Sequence changes in a minibinder against an alphaproteobacterial cupin domain

The binder covered a patch of the cupin domain where strands bearing leucine, isoleucine and glutamate side chains met several loops, including the C-terminal tail. The starting design, a helical protein of 82 residues, reached this surface mainly through helices 2, 4 and 5. All structures and binding outcomes came from computational prediction, and none was measured.

Target sequence: MRAADRSAIGSAESGLSEELLSPGLTGGFEMIRSVFAPGAESEGLRPARESEHGGVVISGTLILTIGARRFELGTGDSFQFAGQPYAWKNPGEIPTEVIWIVAPPVY

Starting binder: QRLYKNAESWLIALIEFLEKGNIKYAKRALGYHLRFVPGGRKKSKKFVEENASPEVKEAFKKLFDEIIEERKDDPYFLKRSQ

A model of the two together, with the target as the first chain:
Amino acid sequence: MRAADRSAIGSAESGLSEELLSPGLTGGFEMIRSVFAPGAESEGLRPARESEHGGVVISGTLILTIGARRFELGTGDSFQFAGQPYAWKNPGEIPTEVIWIVAPPVY
Amino acid sequence: QRLYKNAESWLIALIEFLEKGNIKYAKRALGYHLRFVPGGRKKSKKFVEENASPEVKEAFKKLFDEIIEERKDDPYFLKRSQ
């Protein structure tokens, strides 16, 4: 089944599948659909960038560590931060879906 | 507005922006390809080798190395793009 393997294609090593939702390359922000497999965890701290990050948990639970602070985000919860290293984990048994915004766009 | 839903469309945009001298958006196109497409390093090098002028190939090499150096402390990006 070809469609059933799409998440493994996108993020086999970290359990994160990302899809760029931004319709073009020239906009002022990037919009990403992020799906975190159960138990998925970042490989250490993602380095700080100047860009601002924000988002909302569409379903599931996400633990988000920003600098020294740890936040447990449930469905409907939102976050926003800039200029800090961060880490993420899906502590649950179902996939966690997040709409993630970064401004200005980086790659 | 063009929707960039697949790997080839980002590589086409990369070449087009390099041809126009728009380094900012060429870099963004390549960066997205490297971030979102598994095996993106090899795929981008092959696509550019097969489809770009000598001048664009030279610009691509510089841009590619610049992106990798910028992300040297980001293991997620580095592993993903391989």

Each mutant was compared with the parent sequence, meaning the best design up to that point. All changes were in the binder.

(1) Arg28→Asp + Pro75→Ala was predicted to impair binding. In helix 2, Arg28 had hydrogen-bonded to the backbone of target Leu25 and Gly27 and rested against Pro105, whereas Pro75 in helix 5 only grazed target Glu43. The mutant could not be placed reliably. A short, acidic replacement for arginine seemed the likelier cause, although the changes were not separated.

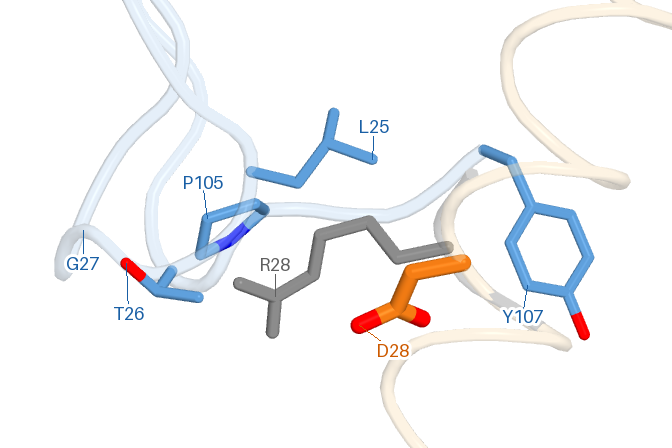
Arg28→Asp near target Leu25, Gly27 and Pro105, with the old side chain gray, the new one orange and target residues blue. Each close-up shows one of several predicted models, with close polar atoms joined by dashes; the description keeps to bonds found in a majority of the models.

(2) Tyr76→Phe was predicted to be tolerated, with no clear gain. The helix 5 ring stayed against target Leu16 and Arg46 but lost its hydrogen bond to Glu18, suggesting that the hydroxyl was dispensable. Salt bridges from binder Asp73 and Asp74 to target Arg49 also disappeared.

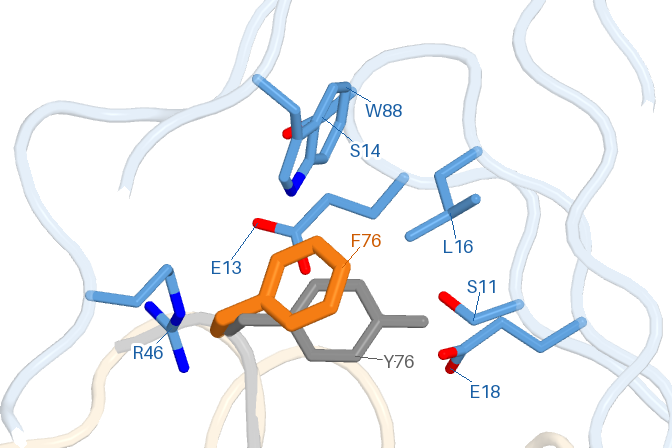
Tyr76→Phe beside target Leu16, Glu18 and Arg46.

(3) With Arg28→Lys, predicted affinity was lower. No dependable binding geometry emerged, even though the charge was conserved. The target's loop backbone probably suited arginine's flat guanidinium group, which can donate hydrogen bonds in several directions, better than lysine's compact amine.

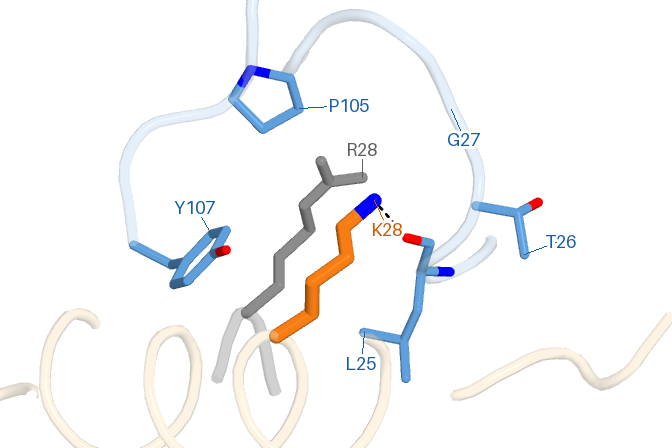
Arg28→Lys beside target Leu25, Gly27 and Pro105.

(4) Tyr4→Ser + Tyr76→Phe + Arg80→Lys left predicted affinity about the same. Near the binder's N-terminus, Ser4 traded contact with target Gly24 and Leu25 for a hydrogen bond to the Leu20 backbone. Phe76 again lost the bond to target Glu18, which instead formed a salt bridge with Lys80 of helix 5. Gains and losses may have balanced.

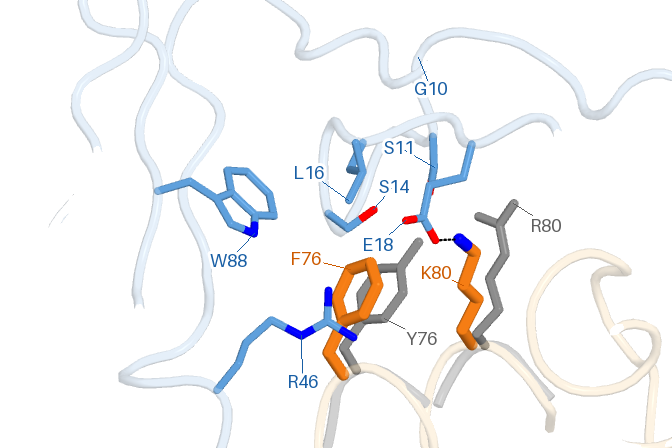
Tyr76→Phe and Arg80→Lys near target Ser14, Leu16, Glu18 and Arg46.

(5) Phe36→Met + Arg80→Lys was neutral in the model. In helix 2, Phe36 had covered target Glu18, Leu20 and Ile32, and methionine retained only Leu20. Lys80 merely brushed target Ser11. The aromatic ring at position 36 therefore appeared nonessential.

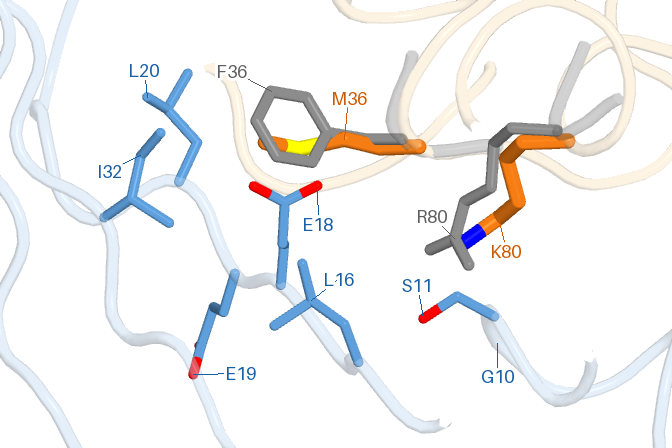
Phe36→Met and Arg80→Lys with target Ser11, Glu18, Leu20 and Ile32.

(6) After Tyr4→Asn + Ala13→Glu + Pro75→Lys, the modelled interface was no better or worse. Asn4 lay loosely along target residues 19 to 22, Glu13 in helix 1 leaned on target Leu25, and Lys75 made only glancing contact with target Glu43. These positions seemed permissive, and the starting design remained the parent sequence.

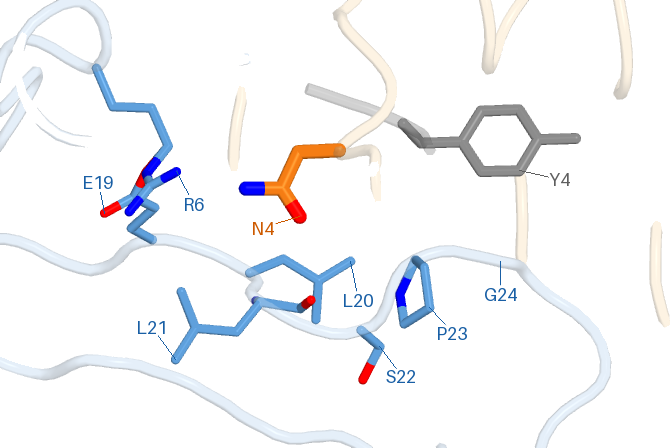
Tyr4→Asn alongside target residues Glu19 to Gly24.

(7) The modelled interface improved with Arg71→Asn + Tyr76→Phe. Arg71 in helix 4 had contacted target Tyr107 but placed its positive charge near target Arg49. Neutral Asn71 hydrogen-bonded to both, while Phe76 lay against target Ser14, Leu16, Glu18 and Arg46. Since Tyr76→Phe alone had been neutral, relief of charge repulsion plausibly explained the gain, though Asn71 was not tested alone. Both changes entered the parent sequence.

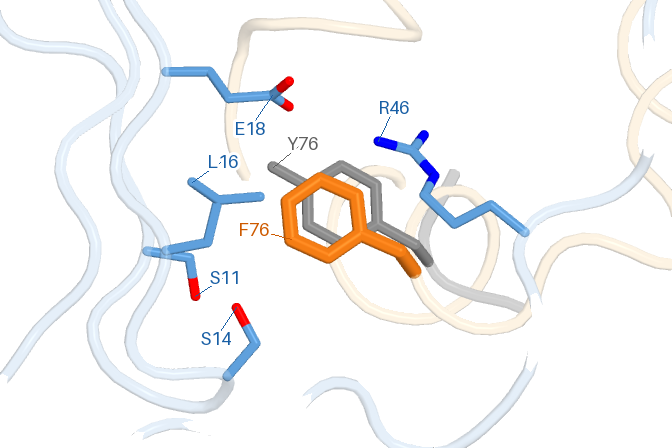
Tyr76→Phe among target Ser14, Leu16, Glu18 and Arg46.

(8) Tyr25→Arg + Gly31→Asn + Glu70→Pro was predicted to be severely damaging. The model found no convincing complex. In the parent sequence, Tyr25 in helix 2 rested on target Thr26, Gly31 lay close to target Tyr107, and Glu70 hydrogen-bonded to that tyrosine. Proline could have disrupted helix 4, or asparagine could have crowded the target's tail, but the effects were inseparable.

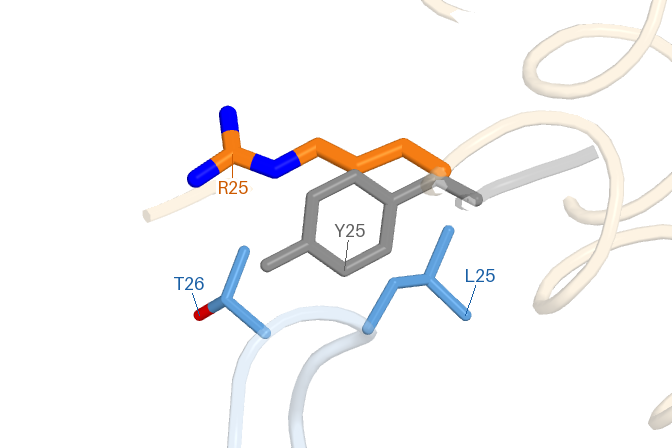
Tyr25→Arg next to target Leu25 and Thr26.

(9) Phe36→Met made the design more likely to bind, by the model. Methionine kept contact with target Ile32 but gave up Ile9, Glu18 and Leu20, and binder Arg80 gained a hydrogen bond to target Ser14. These contacts did not readily explain the gain. The change had been neutral alongside Lys80 in mutant 5, so its value apparently depended on context. Met36 was carried forward.

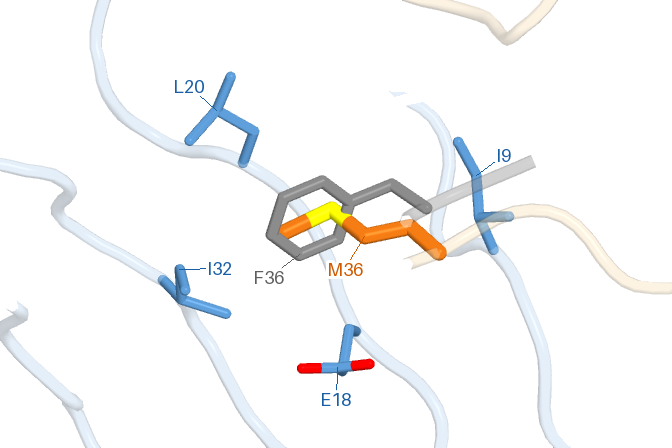
Phe36→Met near target Ile9, Glu18, Leu20 and Ile32.

(10) Tyr4→Ser + Pro75→Ala + Arg80→Lys was predicted to be advantageous. Ser4 made no lasting contact, and Ala75 still only skimmed target Glu43. Lys80 kept arginine's salt bridge to target Glu18 and hydrogen bond to the Leu16 backbone, but lost the bridge to Glu13. Binder Met36 gained contact with target Glu18. Alanine may have favored helix 5, but neither the contacts nor another mutant singled out a cause. All three changes joined the parent sequence.

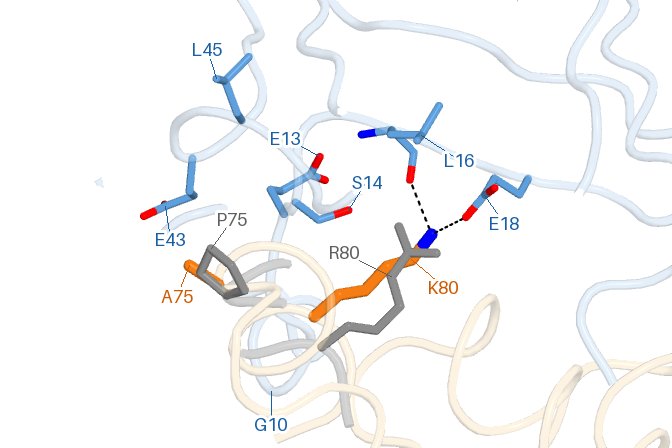
Arg80→Lys and Pro75→Ala with target Glu13, Ser14, Leu16, Glu18 and Glu43.

(11) Phe17→Tyr + Lys20→Ala + Asn22→Asp had little effect on predicted affinity and was not retained. Tyr17 in helix 1 lightly touched target Leu25 and Thr26, while positions 20 and 22 made no persistent contact before or after. Their peripheral location probably explained the tolerance.

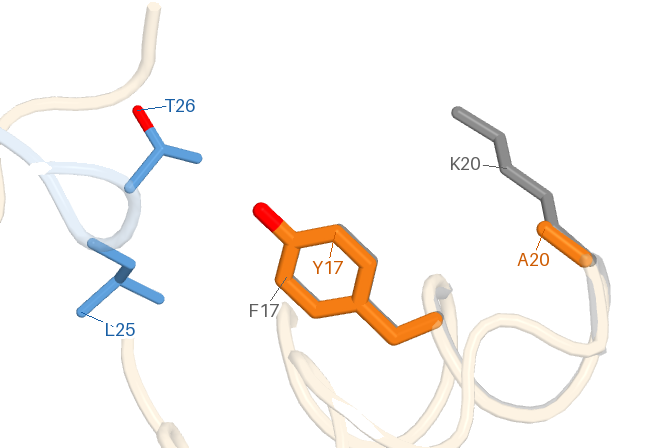
Phe17→Tyr and Lys20→Ala, shown with target Leu25 and Thr26.

(12) With Ile67→Phe + Asp74→Asn, the modelled interface deteriorated sharply. Ile67 in helix 4 had supported target Tyr107, and Asp74, in the following loop, had formed a salt bridge with target Arg46 and contacted Pro47. The mutant's placement was uncertain. Added bulk beside the tyrosine, loss of the negative charge, or both could have been responsible.

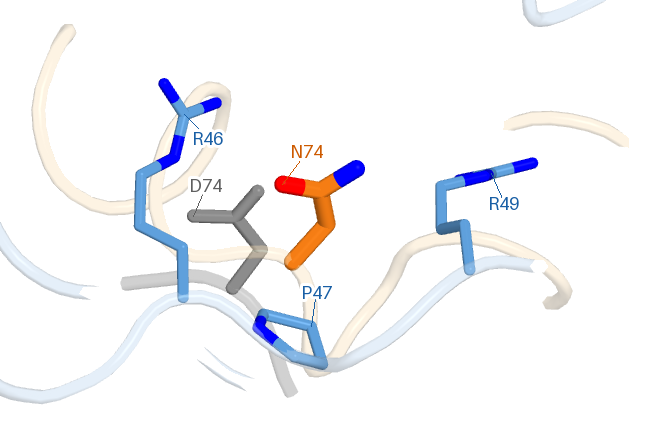
Asp74→Asn near target Arg46, Pro47 and Arg49, with the mutant laid onto the parent's pose.

(13) Predicted affinity was much lower for Tyr25→Glu + Arg28→Gln + Pro38→Ala. Glu25 no longer engaged target Thr26. Gln28 bonded to the backbone of target Leu25 and Tyr107 but lost Gly27 and Pro105, and loop position 38 made no stable contact in either form. The result fitted a need for arginine at position 28, although losing Tyr25 may also have mattered.

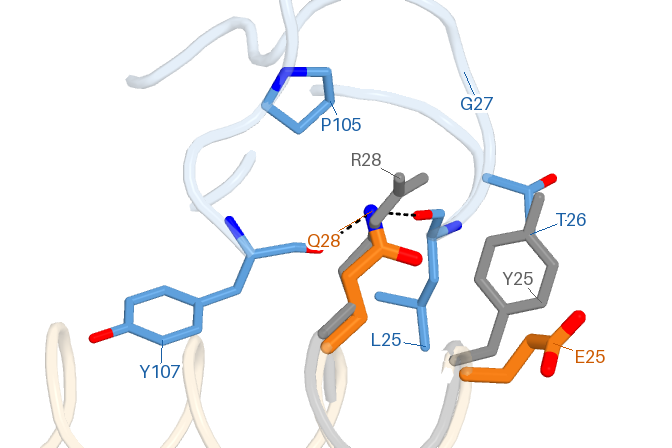
Arg28→Gln and Tyr25→Glu by target Leu25, Thr26, Gly27, Pro105 and Tyr107.

(14) The Phe76→Leu + Lys79→Leu mutant was less likely to bind, by the model. Leu76 still touched target Ser14, Arg46 and Trp88 but no longer reached Leu16. Further along helix 5, Leu79 exchanged a salt bridge with target Glu43 for contact with Ser14. Poorer filling of the aromatic site and the missing charge pair were both plausible causes.

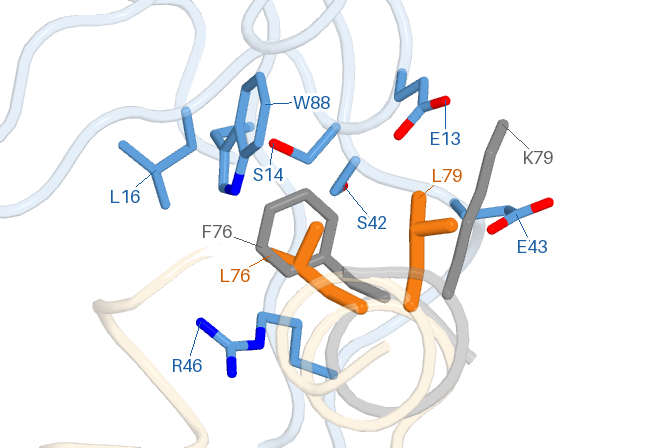
Phe76→Leu and Lys79→Leu among target Ser14, Leu16, Glu43, Arg46 and Trp88.

(15) Arg35→Lys + Ala75→Asn + Phe76→Tyr was predicted to impair binding greatly. Arg35 in helix 2 had paired with target Glu30 and contacted Val106, whereas Lys35 turned to Glu18. Tyr76 also bonded to target Glu18 and lost Trp88, while binder Lys80 lost its bridge to that glutamate. Asn75 stayed marginal. Tyrosine and phenylalanine had been equivalent earlier, making Lys35 a suspect, although competition for target Glu18 could have involved both changes.

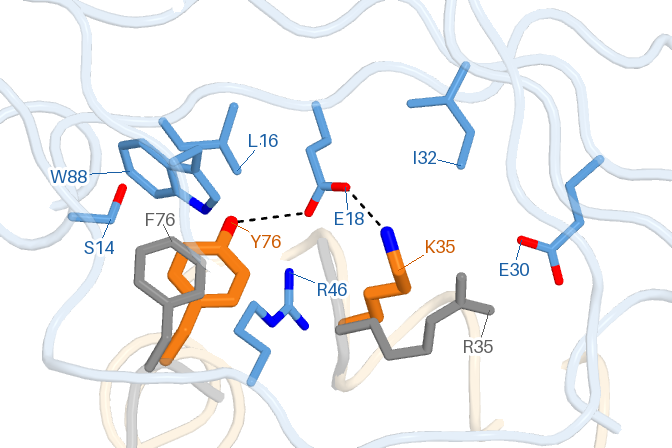
Phe76→Tyr and Arg35→Lys with target Glu18, Glu30, Arg46 and Trp88.

(16) For Tyr32→Phe + Lys79→Pro, the modelled interface deteriorated markedly. Phe32 in helix 2 preserved the contacts with target Leu20, Leu25 and Glu30, but Pro79 lost the Glu43 salt bridge, and the binder shifted on the target. Proline may have distorted helix 5, though a role for the missing Tyr32 hydroxyl was not excluded.

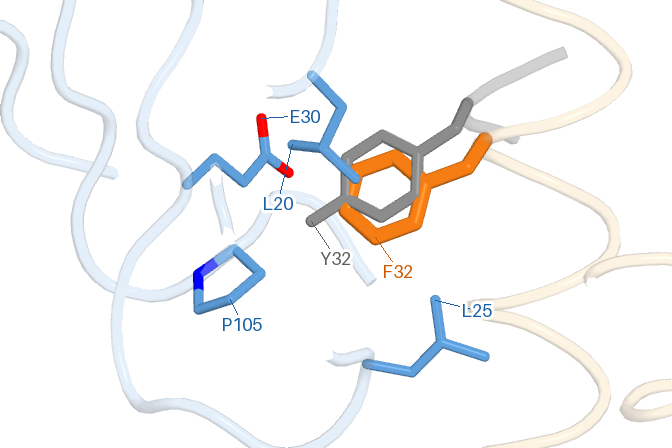
Tyr32→Phe against target Leu20, Leu25 and Glu30.

Mutant 10 was the best design overall, with a confidently modelled interface and much higher predicted affinity than the start. It carried Tyr4→Ser + Phe36→Met + Arg71→Asn + Pro75→Ala + Tyr76→Phe + Arg80→Lys.

Final binder: QRLSKNAESWLIALIEFLEKGNIKYAKRALGYHLRMVPGGRKKSKKFVEENASPEVKEAFKKLFDEIIEENKDDAFFLKKSQ

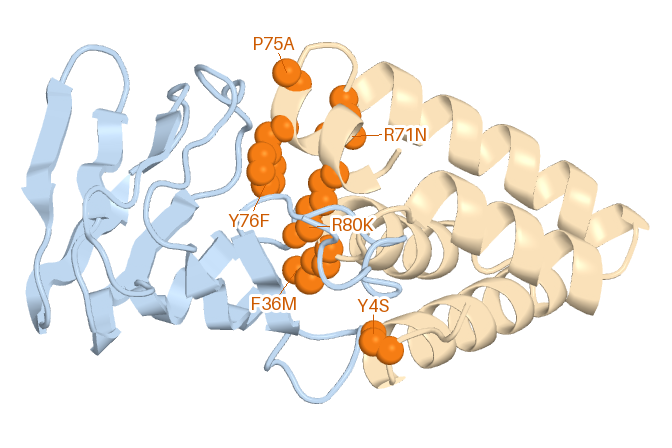
The final complex, with the target pale blue, the binder pale orange and side chains differing from the start as orange spheres.

For this target, the predictions favored a helix 2 with arginine at position 28 to grip the target's Leu25 and Gly27 backbone, and methionine at 36 against target Ile32. They also favored neutral, polar Asn71 over a positive charge beside target Arg49, and an aromatic ring at 76 between target Leu16 and Arg46. Binder positions 4, 13, 17, 20, 22 and 75 appeared permissive.

Evidence from combined changes supported keeping binder Tyr25 on target Thr26, Tyr32 over target Leu20 and Leu25, and Ile67 and Glu70 beside target Tyr107. The preferred design also matched charges, pairing binder Arg35, Lys79 and Lys80 with target Glu30, Glu43 and Glu18, respectively, and binder Asp74 with target Arg46. The predictions argued against replacing Arg28, even with lysine, and less directly against disturbing the pairs at 35, 74 and 79, adding bulk beside target Tyr107, or placing proline at helical positions 70 and 79.